Researcher: One tyrosine stands out on this target, a Bola-like protein from Fungi incertae sedis. It sits on a helix and offers a binder both an aromatic ring and a polar hydroxyl. The binder is a nanobody, and these are the two chains, each numbered straight through from its first residue.

Target: MHKFSLSFISRVRVAFLHNIKKMTEIGPIHLNIQKKLTDSLNPTTLEIINESHLHANHQAMKNVKSKETHFSVSIVSEQFEGKTILQRHRLIYQLLDDELKAGVHALSIKAKTPKEVEQ

Starting nanobody: QVQLVETGGGLVQPGGSLKLSCAASGSTVSSYIVGWYRQAPGKQRELVATMHPGGATLSEDSVKGRFTISRDNAKNTVYLQMNSLKPEDTAVYYCNAFDIYDTGLDYWGQGTQVTVSS

In silico complex, binder last:
């Protein structure tokens, strides 16, 4: 992919070490969300937090065995430039349709441009 | 063609609760992404909470844990349970239905005012 510049290689090494420490906590749905958002939106910032443990005792989660039901996602991308909030959410729904069908119960989302976060 | 009518808005004290309803007519919206956006005076319209046909939700971080979206497909109706209301939740709340799989068209209600004030 177009993302493999020389400075990207240095950042991939740092991210690799960080991801080794987190791989014991990261499941396949988290990884798919990360890949799809990265590949499609080329974000300057992407934070994905699995919050499923905070909802394990909720009545709606009774008998749910998946550990990947609730996520908080913060994404900053230039590709949101010129898009309304509705258009950004349509795009996220389209990108993550498989994961939403596979067992994600809830996403908490913040989708902004770099200009919006510089304010 | 889909028509959406919101009800349930009003004036409430901080910490209070309201339940908004959005009745859809014209066509069923069971295969649509449905939900709620809001707009405060002088601000852009923002996400509150929407729901995928399969039941998964997408919400804005500021309402997480306080607002719950639900739908009743038999009644062709979408709900927003709003708890622990804050003055910053004051806005016009709009229902939206988006036909993500077929036409790509979306429909909006007229809005219902929610005012959170002491």
């Amino acid at each position: 992919m177009h993302k493999f510049s020389l400075s990207f290689i240095s950042r991939v090494r740092v991210a690799f070490l960080h991801n080794i420490k987190k791989m014991t906590e990261i499941g396949p749905i988290h990884l798919n969300i990360q890949k799809k958002l990265t590949d499609s939106l080329n974000p300057t910032t992407l934070e994905i937090i699995n919050e499923s443990h905070l909802h394990a005792n909720h009545q709606a989660m009774k008998n749910v065995k998946s550990k990947e039901t609730h996520f908080s996602v913060s994404i900053v991308s230039e590709q949101f430039e010129g898009k309304t909030i509705l258009q950004r959410h349509r795009l996220i729904y389209q990108l993550l349709d498989d994961e939403l069908k596979a067992g994600v119960h809830a996403l908490s989302i913040k989708a902004k441009t770099p200009k919006e976060v510089e304010q | 063609q889909v028509q959406l009518v919101e009800t349930g808005g009003g004036l409430v004290q901080p910490g209070g609760s309201l339940k908004l309803s959005c009745a859809a007519s014209g066509s069923t919206v069971s295969s649509y992404i449905v939900g709620w956006y809001r707009q405060a005076p002088g601000k852009q319209r923002e996400l509150v909470a929407t729901m995928h046909p399969g039941g998964a939700t997408l919400s804005e971080d500021s309402v997480k844990g306080r607002f719950t979206i639900s739908r009743d497909n038999a009644k062709n109706t979408v709900y927003l349970q709003m708890n622990s209301l804050k003055p910053e939740d004051t806005a016009v709340y709009y229902c939206n239905a988006f036909d993500i799989y077929d036409t790509g068209l979306d429909y909006w209600g007229q809005g219902t005012q929610v005012t959170v004030s002491s």

What holds them together at the outset?

Modeller: First, a caution: every structure here, and every verdict on binding, comes from computation, and nothing has been measured at the bench. In the starting model, that tyrosine is the target's Tyr93. The binder's Ile33, Thr50, His52 and Leu58 all touch it. Nearby, the binder's Phe98 and Asp106 meet the target's Arg90, and Tyr101 reaches the target's Asp97. On the other side, the backbone of the binder's Thr57 and Ser59 pairs with the target strand around Leu107. The starting design is the first parent, and a change is carried forward only if it is predicted to improve on the parent.

Researcher: Start in CDR3 with Phe98 to Val. Does this variant retain less affinity for the target than the parent?

Modeller: Yes, it is predicted to retain far less, so the parent stays. In the parent, Phe98 lies against the target's Arg90. With Val98 the model finds no placement it can trust. Valine is smaller and has no aromatic ring, so it probably makes a poorer partner for arginine's long, charged side chain.

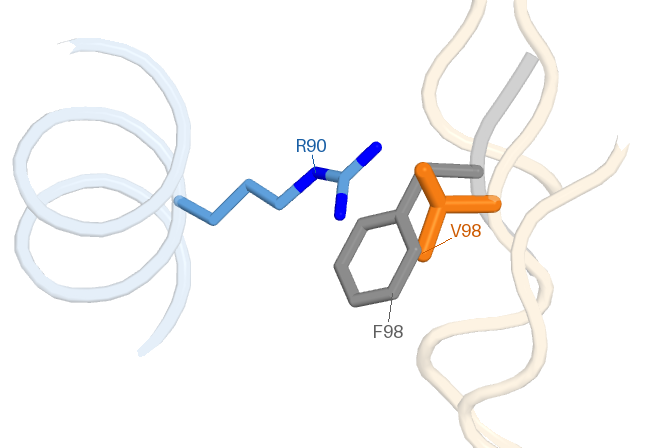
Close-up of Phe98 to Val, with the old side chain in gray, the new one in orange and the target's Arg90 in blue. Dashes in these pictures mark polar contacts in a single prediction; the description keeps to bonds found in a majority of the models.

Researcher: The next step is in CDR2, Ala56 to Leu. Tighter or looser binding?

Modeller: Looser, by a wide margin in the prediction, and the change is dropped. Ala56 sits against the target's Leu100 and His105, and the leucine version has no reliable pose. Leucine is greasy enough for Leu100, so the likelier problem is its extra bulk.

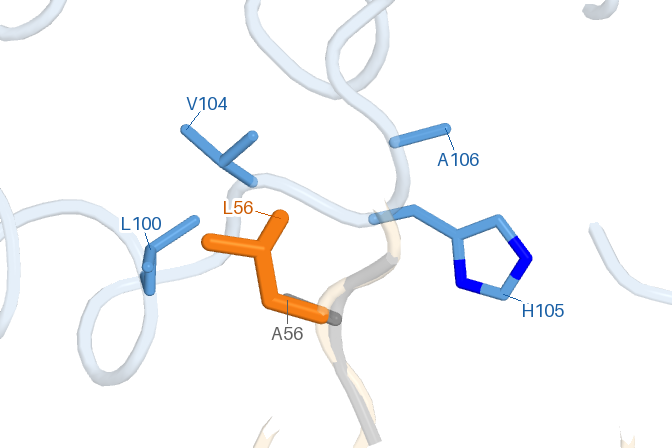
Close-up of Ala56 to Leu, with the variant laid onto the parent's pose beside the target's Leu100, Val104, His105 and Ala106.

Researcher: Two residues along, Leu58 to Ile. Is that likely to be harmful to binding?

Modeller: No, it is likely neutral: the prediction puts it about level with the parent, which stays. Leu58 touches the target's His89, Tyr93, Leu107 and Ile109, and its backbone hydrogen-bonds to Tyr93. Ile58 keeps Tyr93, Leu107 and Ile109 but loses His89 and that hydrogen bond. Elsewhere, the binder's Tyr101 gains a contact with the target's Lys101. The two side chains are equally greasy and similar in size, which may be why so little changes overall.

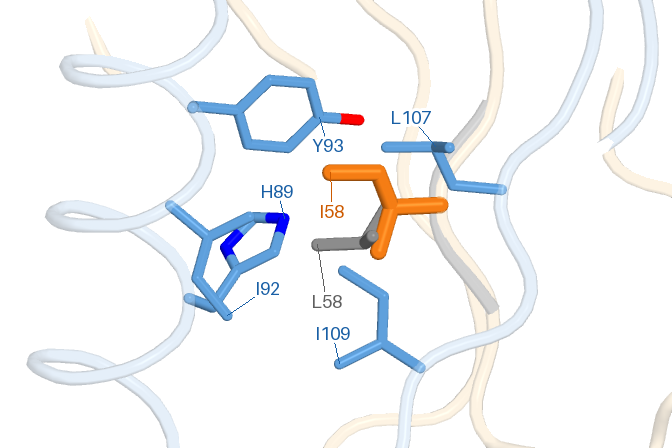
Close-up of Leu58 to Ile, with the target's His89, Ile92, Tyr93, Leu107 and Ile109.

Researcher: Back to CDR3 for Asp106 to Leu. Does the variant hold less affinity than the parent?

Modeller: Yes, far less by prediction, and the parent is kept. Asp106 forms a salt bridge with the target's Arg90. Leucine has no charge to offer in return, and the model no longer settles on a binding pose. Losing the charge pair is the probable cause.

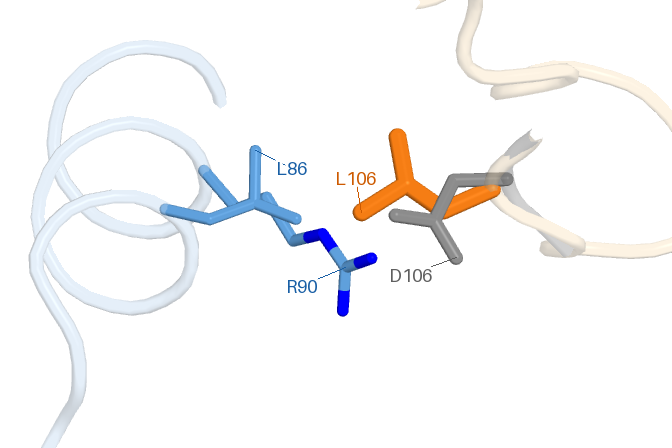
Close-up of Asp106 to Leu, with the variant laid onto the parent's pose beside the target's Leu86 and Arg90.

Researcher: Then keep the charge, with Asp106 to Glu. Tighter or looser?

Modeller: Looser again in the prediction, though the drop is plain rather than large. The parent is unchanged. Glutamate carries the same negative charge as aspartate, yet no dependable contact with Arg90 appears. Its side chain is one carbon longer, so length may matter here as well as charge.

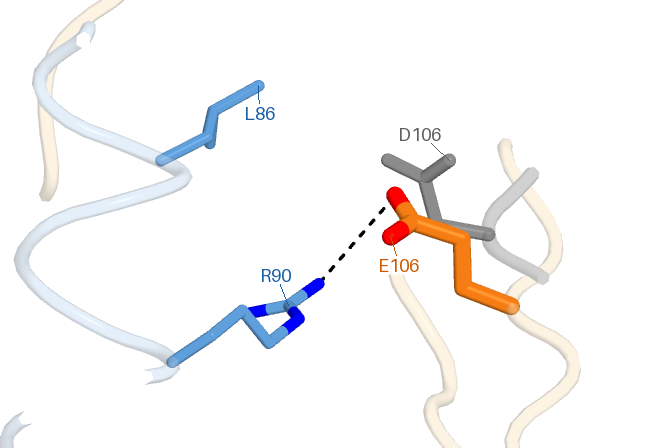
Close-up of Asp106 to Glu, with the target's Leu86 and Arg90.

Researcher: And an aromatic there, Asp106 to Phe. Is it likely to harm binding?

Modeller: Yes, likely very harmful, according to the model, and it is not carried forward. The salt bridge between Asp106 and the target's Arg90 has no replacement, because the modelled complex is too uncertain to read. As with leucine, the missing negative charge is the simplest explanation, and phenylalanine is also much larger.

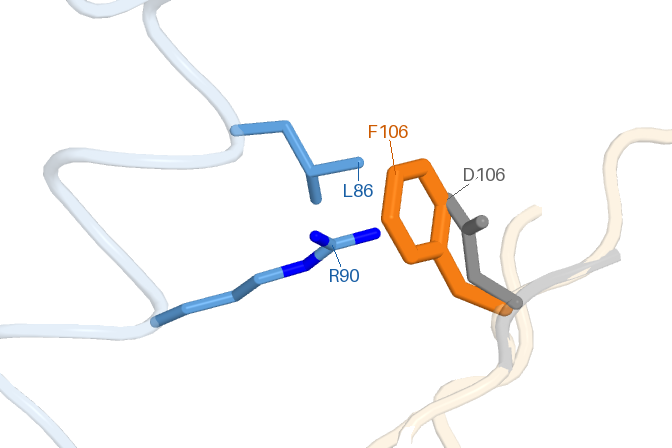
Close-up of Asp106 to Phe, with the variant laid onto the parent's pose beside the target's Leu86 and Arg90.

Researcher: Return to CDR2 with Ala56 to Tyr. Does this one retain less affinity than the parent?

Modeller: Yes, much less is expected, and the parent stands. Alanine's small side chain touches the target's Leu100 and His105, while the tyrosine version yields no trustworthy pose. Tyrosine is larger still than leucine and brings a hydroxyl, so what the two failures share is size. The space beside position 56 looks tight.

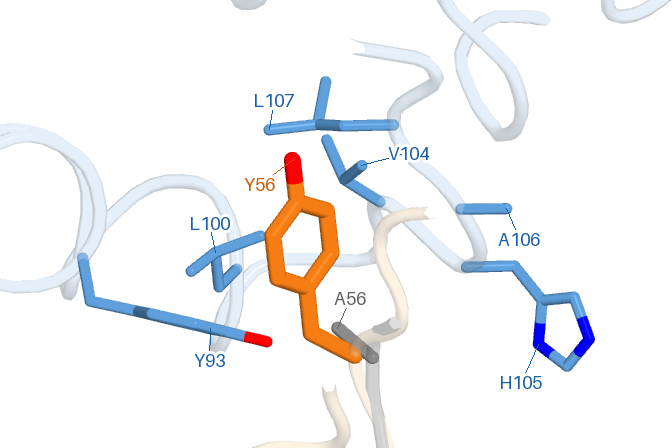
Close-up of Ala56 to Tyr, with the variant laid onto the parent's pose beside the target's Tyr93, Leu100, Val104, His105, Ala106 and Leu107.

Researcher: Phe98 comes up again, this time as Phe98 to Leu. Tighter or looser?

Modeller: Looser in the prediction, by a clear amount but less than with valine. The change is rejected. Phe98's contact with the target's Arg90 has no confident counterpart in the variant. Leucine is bigger than valine but still lacks the aromatic ring, which probably counts against it.

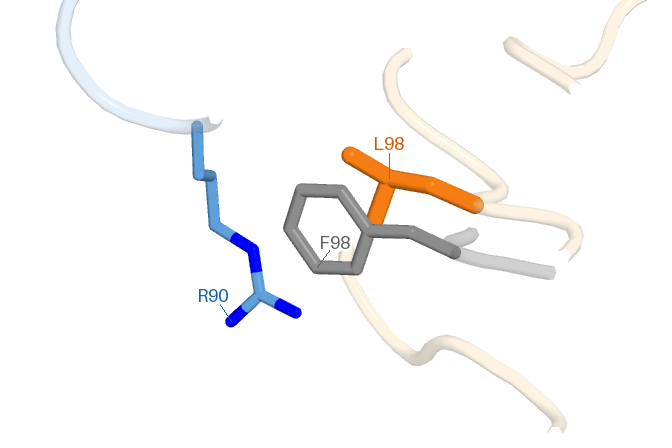
Close-up of Phe98 to Leu, with the target's Arg90.

Researcher: Now a CDR3 residue that hasn't been mentioned, Thr103 to Asp. Is this change likely to be harmful?

Modeller: No, it is likely beneficial. The variant is predicted to bind better, so Asp103 is carried forward and this design becomes the parent. Thr103 has no lasting contact with the target, whereas Asp103 rests against the target's Arg90. Opposite charges in close range offer a reasonable explanation. Other contacts shift too: the binder's Tyr37 now touches and hydrogen-bonds to the target's His89, and Ile100 reaches Tyr93. Tyr101 packs less closely on Asp97 but keeps its hydrogen bond to it.

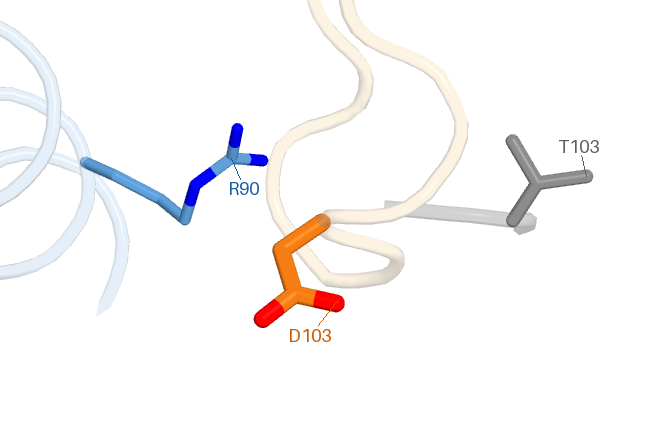
Close-up of Thr103 to Asp, with the old binder laid onto the new pose beside the target's Arg90.

Researcher: With Asp103 in place, take Gly55 to Pro in CDR2. Does the variant retain less affinity than this new parent?

Modeller: Yes, far less by prediction, so the parent remains. Gly55 only grazes the target's His105, so there is little direct contact to lose, yet the proline version has no credible pose. Glycine is the most flexible residue and proline the most rigid, so the change may disturb the shape of the loop.

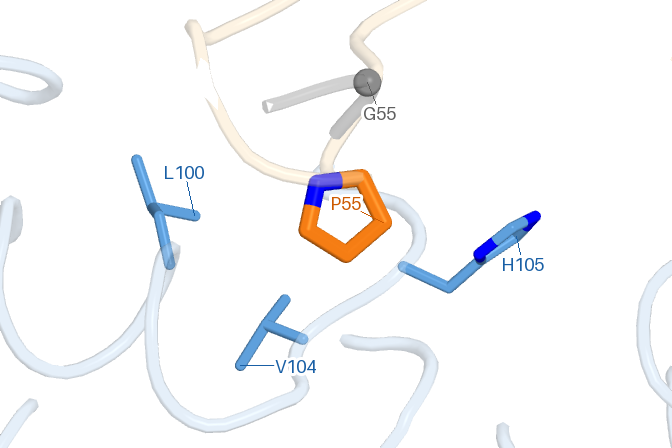
Close-up of Gly55 to Pro, with the target's Leu100, Val104 and His105.

Researcher: The following step is at the start of CDR2, Thr50 to Phe. Tighter or looser binding?

Modeller: Looser, and the predicted loss is large. Thr50 stays. It packs on the target's Tyr93 and hydrogen-bonds to it through both its side chain and its backbone. Phenylalanine could in principle stack on a tyrosine, but its side chain cannot hydrogen-bond and is far bulkier. Either difference could explain why no firm pose emerges.

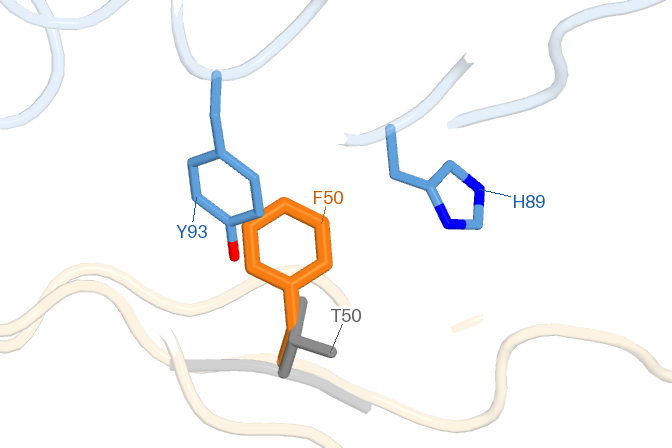
Close-up of Thr50 to Phe, with the variant laid onto the parent's pose beside the target's His89 and Tyr93.

Researcher: In CDR3 again, Tyr101 to Ser. Is it likely to be harmful to binding?

Modeller: Yes, likely harmful, with a plain predicted loss, and the parent keeps its tyrosine. Tyr101 packs on the target's Gln94 and hydrogen-bonds to Asp97. Ser101 makes no steady contact with the target at all. Serine still has a hydroxyl, so its much shorter reach is the probable reason. Farther away, Tyr37 loses its contacts with the target's His89, and Leu58 loses Leu107.

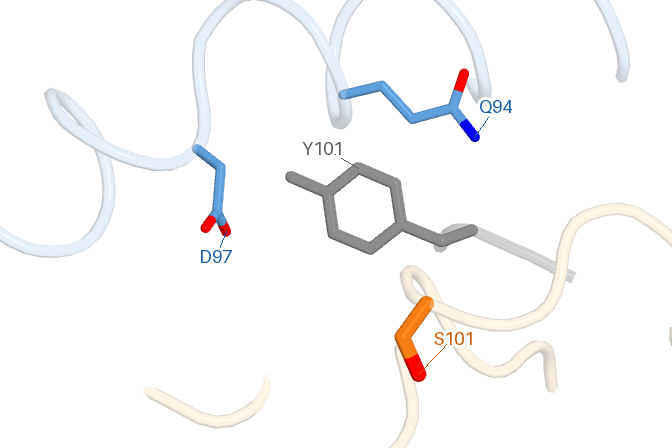
Close-up of Tyr101 to Ser, with the target's Gln94 and Asp97.

Researcher: What about Asn96 to Phe, at the beginning of CDR3? Does it leave the design with less affinity than the parent?

Modeller: Yes, much less in the prediction, and the change goes no further. Asn96 has only a marginal contact with the target's Leu86. A phenylalanine might be expected to suit a greasy leucine, but the model finds no secure pose for it. Bulk is a possible cause, though the contacts alone do not settle the matter.

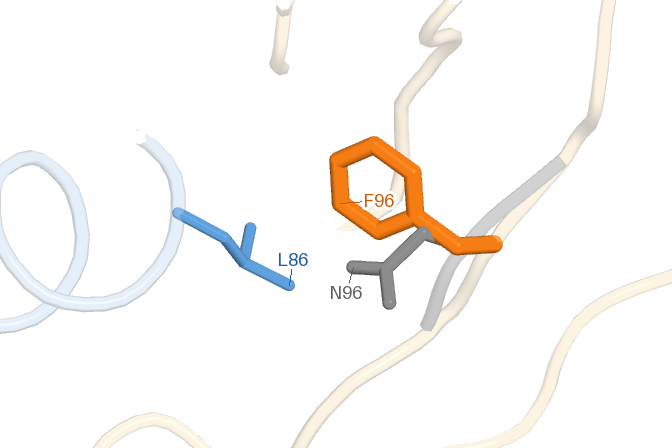
Close-up of Asn96 to Phe, with the target's Leu86.

Researcher: Position 58 returns, with Leu58 to Phe. Tighter or looser?

Modeller: Looser, with a large predicted loss, so leucine stays. In the parent, Leu58 fits among the target's His89, Tyr93, Leu107 and Ile109. Phenylalanine is just as water-shy, yet its complex cannot be placed with confidence. Since isoleucine is tolerated here, the larger, stiffer ring is a more likely culprit than any lack of greasiness.

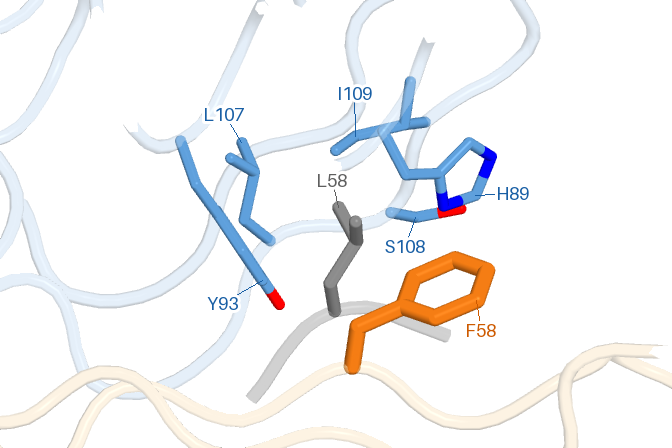
Close-up of Leu58 to Phe, with the target's His89, Tyr93, Leu107, Ser108 and Ile109.

Researcher: Gly55 again, now Gly55 to Asp. Is that likely to hurt binding?

Modeller: No, it is likely neutral, with a predicted result about equal to the parent's, which is retained. Glycine and aspartate alike have only a fleeting contact with the target's His105. A side chain that meets so little of the target has little to gain or lose. The result also suggests that position 55 can accept a side chain, even though proline fails there.

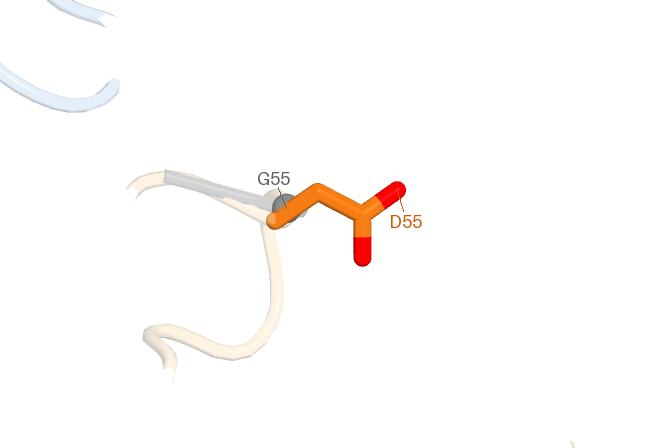
Close-up of Gly55 to Asp, where no target residue is close enough to be drawn.

Researcher: One more change at position 58, Leu58 to Met. Does the variant retain less affinity than the parent?

Modeller: No, it is predicted to hold more. Met58 is carried forward alongside Asp103, and that pair defines the new parent. Leu58 touches the target's His89, Tyr93, Leu107 and Ile109. Met58 keeps His89, Tyr93 and Ile109, and exchanges Leu107 for Ile92. Methionine is greasy like leucine but unbranched and more flexible, which may help it settle among these residues.

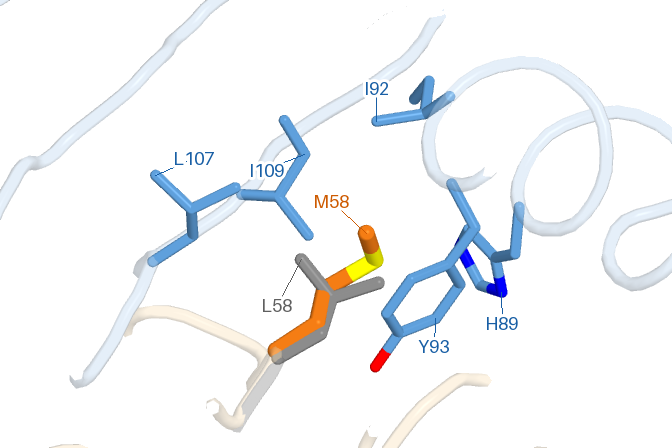
Close-up of Leu58 to Met, with the target's His89, Ile92, Tyr93, Leu107 and Ile109.

Researcher: Next door, Ser59 to Glu. Tighter or looser binding?

Modeller: Looser by prediction, a plain loss, and Ser59 stays. The contacts do not show why. Ser59 pairs backbone to backbone with the target's Leu107 and Ile109, and Glu59 keeps both links while adding a contact with Ser108. On paper that looks like a gain, so the cause remains open.

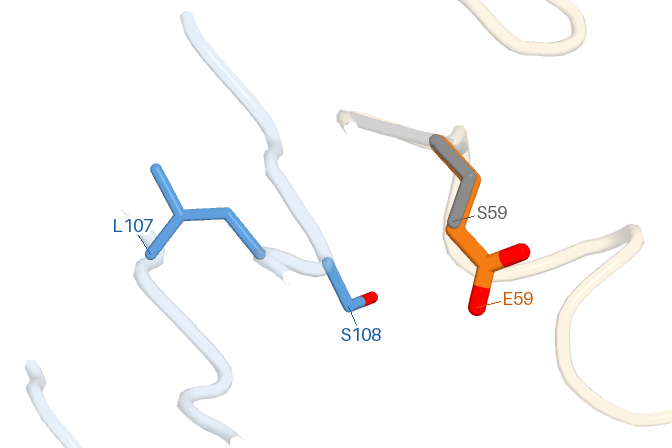
Close-up of Ser59 to Glu, with the target's Leu107 and Ser108.

Researcher: Over in CDR1, Ile33 to Val. Is this likely to be harmful?

Modeller: No, it is likely beneficial: the model ranks it better than the parent. Val33 joins Asp103 and Met58 in the new parent. Both isoleucine and valine pack on the target's Tyr93, so the direct contact looks much the same. Valine is one carbon smaller, which may let the neighbours adjust. The binder's Asn96 now packs on the target's Leu86, while Asp106 loses its salt bridge with Arg90. The gain therefore comes despite a lost charge pair.

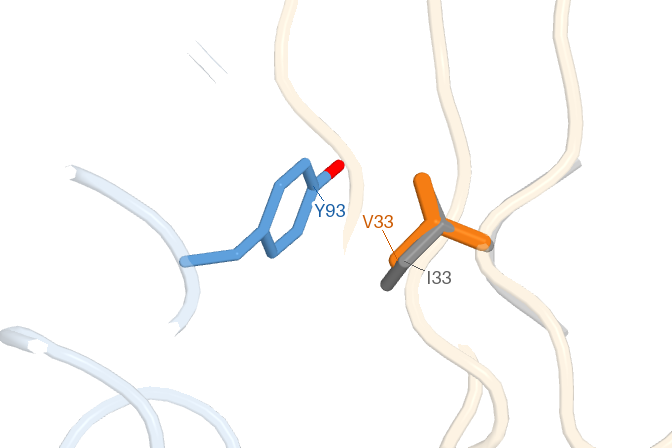
Close-up of Ile33 to Val, with the target's Tyr93.

Researcher: On this latest parent, try Phe98 to Leu once more. Does it retain less affinity than the parent?

Modeller: Yes, far less is predicted, a heavier loss than the same change shows on the starting design. Phe98 now touches the target's Leu86, Arg90 and Tyr93, and Leu98 keeps only Arg90. The binder's Ile100 and Tyr101 also lose their contacts with Gln94. A smaller side chain without a ring probably cannot span all three partners.

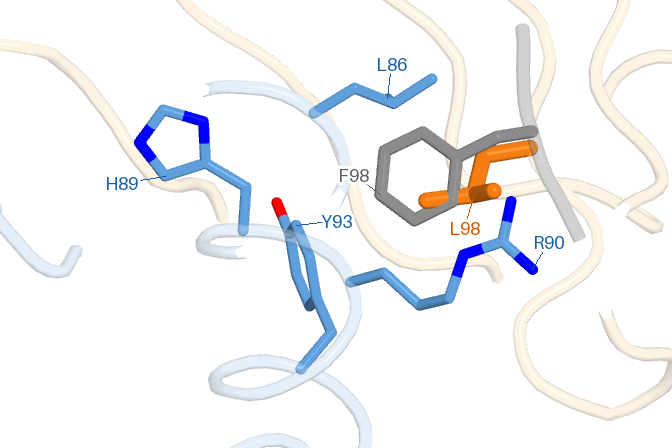
Close-up of Phe98 to Leu on the later parent, with the target's Leu86, His89, Arg90 and Tyr93.

Researcher: So which design comes out on top?

Modeller: The last parent does, with Ile33 to Val, Leu58 to Met and Thr103 to Asp. It is predicted to bind far better than the starting design, though the model is only moderately confident in its interface.

Best design: QVQLVETGGGLVQPGGSLKLSCAASGSTVSSYVVGWYRQAPGKQRELVATMHPGGATMSEDSVKGRFTISRDNAKNTVYLQMNSLKPEDTAVYYCNAFDIYDDGLDYWGQGTQVTVSS

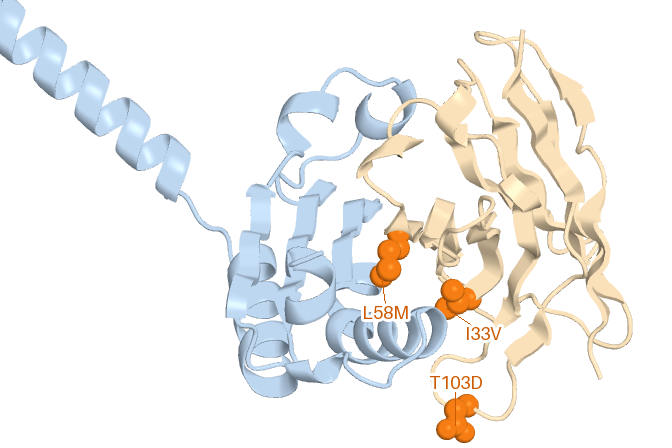
The whole final complex, with the target in pale blue, the binder in pale orange and the side chains that differ from the start shown as orange spheres.

Researcher: What does this target want from a binder, then?

Modeller: The predictions favor a binder built around the target's Tyr93. Position 33 does well with a small, greasy side chain, and valine is preferred to isoleucine. Position 50 favors threonine, which is compact and can hydrogen-bond, over phenylalanine. Position 58 wants a greasy side chain without a ring: methionine does best, leucine and isoleucine come out about level, and phenylalanine fares badly.

The target's Arg90 region calls for two kinds of chemistry. Position 98 needs a large aromatic, since valine and leucine both lose out to phenylalanine. Position 103 gains from aspartate's negative charge. At position 106, aspartate beats glutamate, leucine and phenylalanine, but all three were tried on the starting design. The best model no longer shows that salt bridge, so how much it matters there is uncertain.

Position 101 should keep a side chain long enough to reach Gln94 and Asp97, as tyrosine does and serine does not. Along the target strand, the backbone pairing from positions 57 and 59 is worth preserving, and serine is favored over glutamate at 59 for reasons the contacts leave unclear.

Researcher: And what should be avoided?

Modeller: Mainly bulk where the fit is close. Position 56 favors alanine over leucine or tyrosine, and position 96 favors asparagine over phenylalanine. Proline is a poor choice at position 55, although aspartate is tolerated. His52, which touches Tyr93 and Asp97, and Lys64, which pairs with the target's Glu51, also appear to support the interface, but no change tests either one. All of this remains a set of expectations until binding is measured.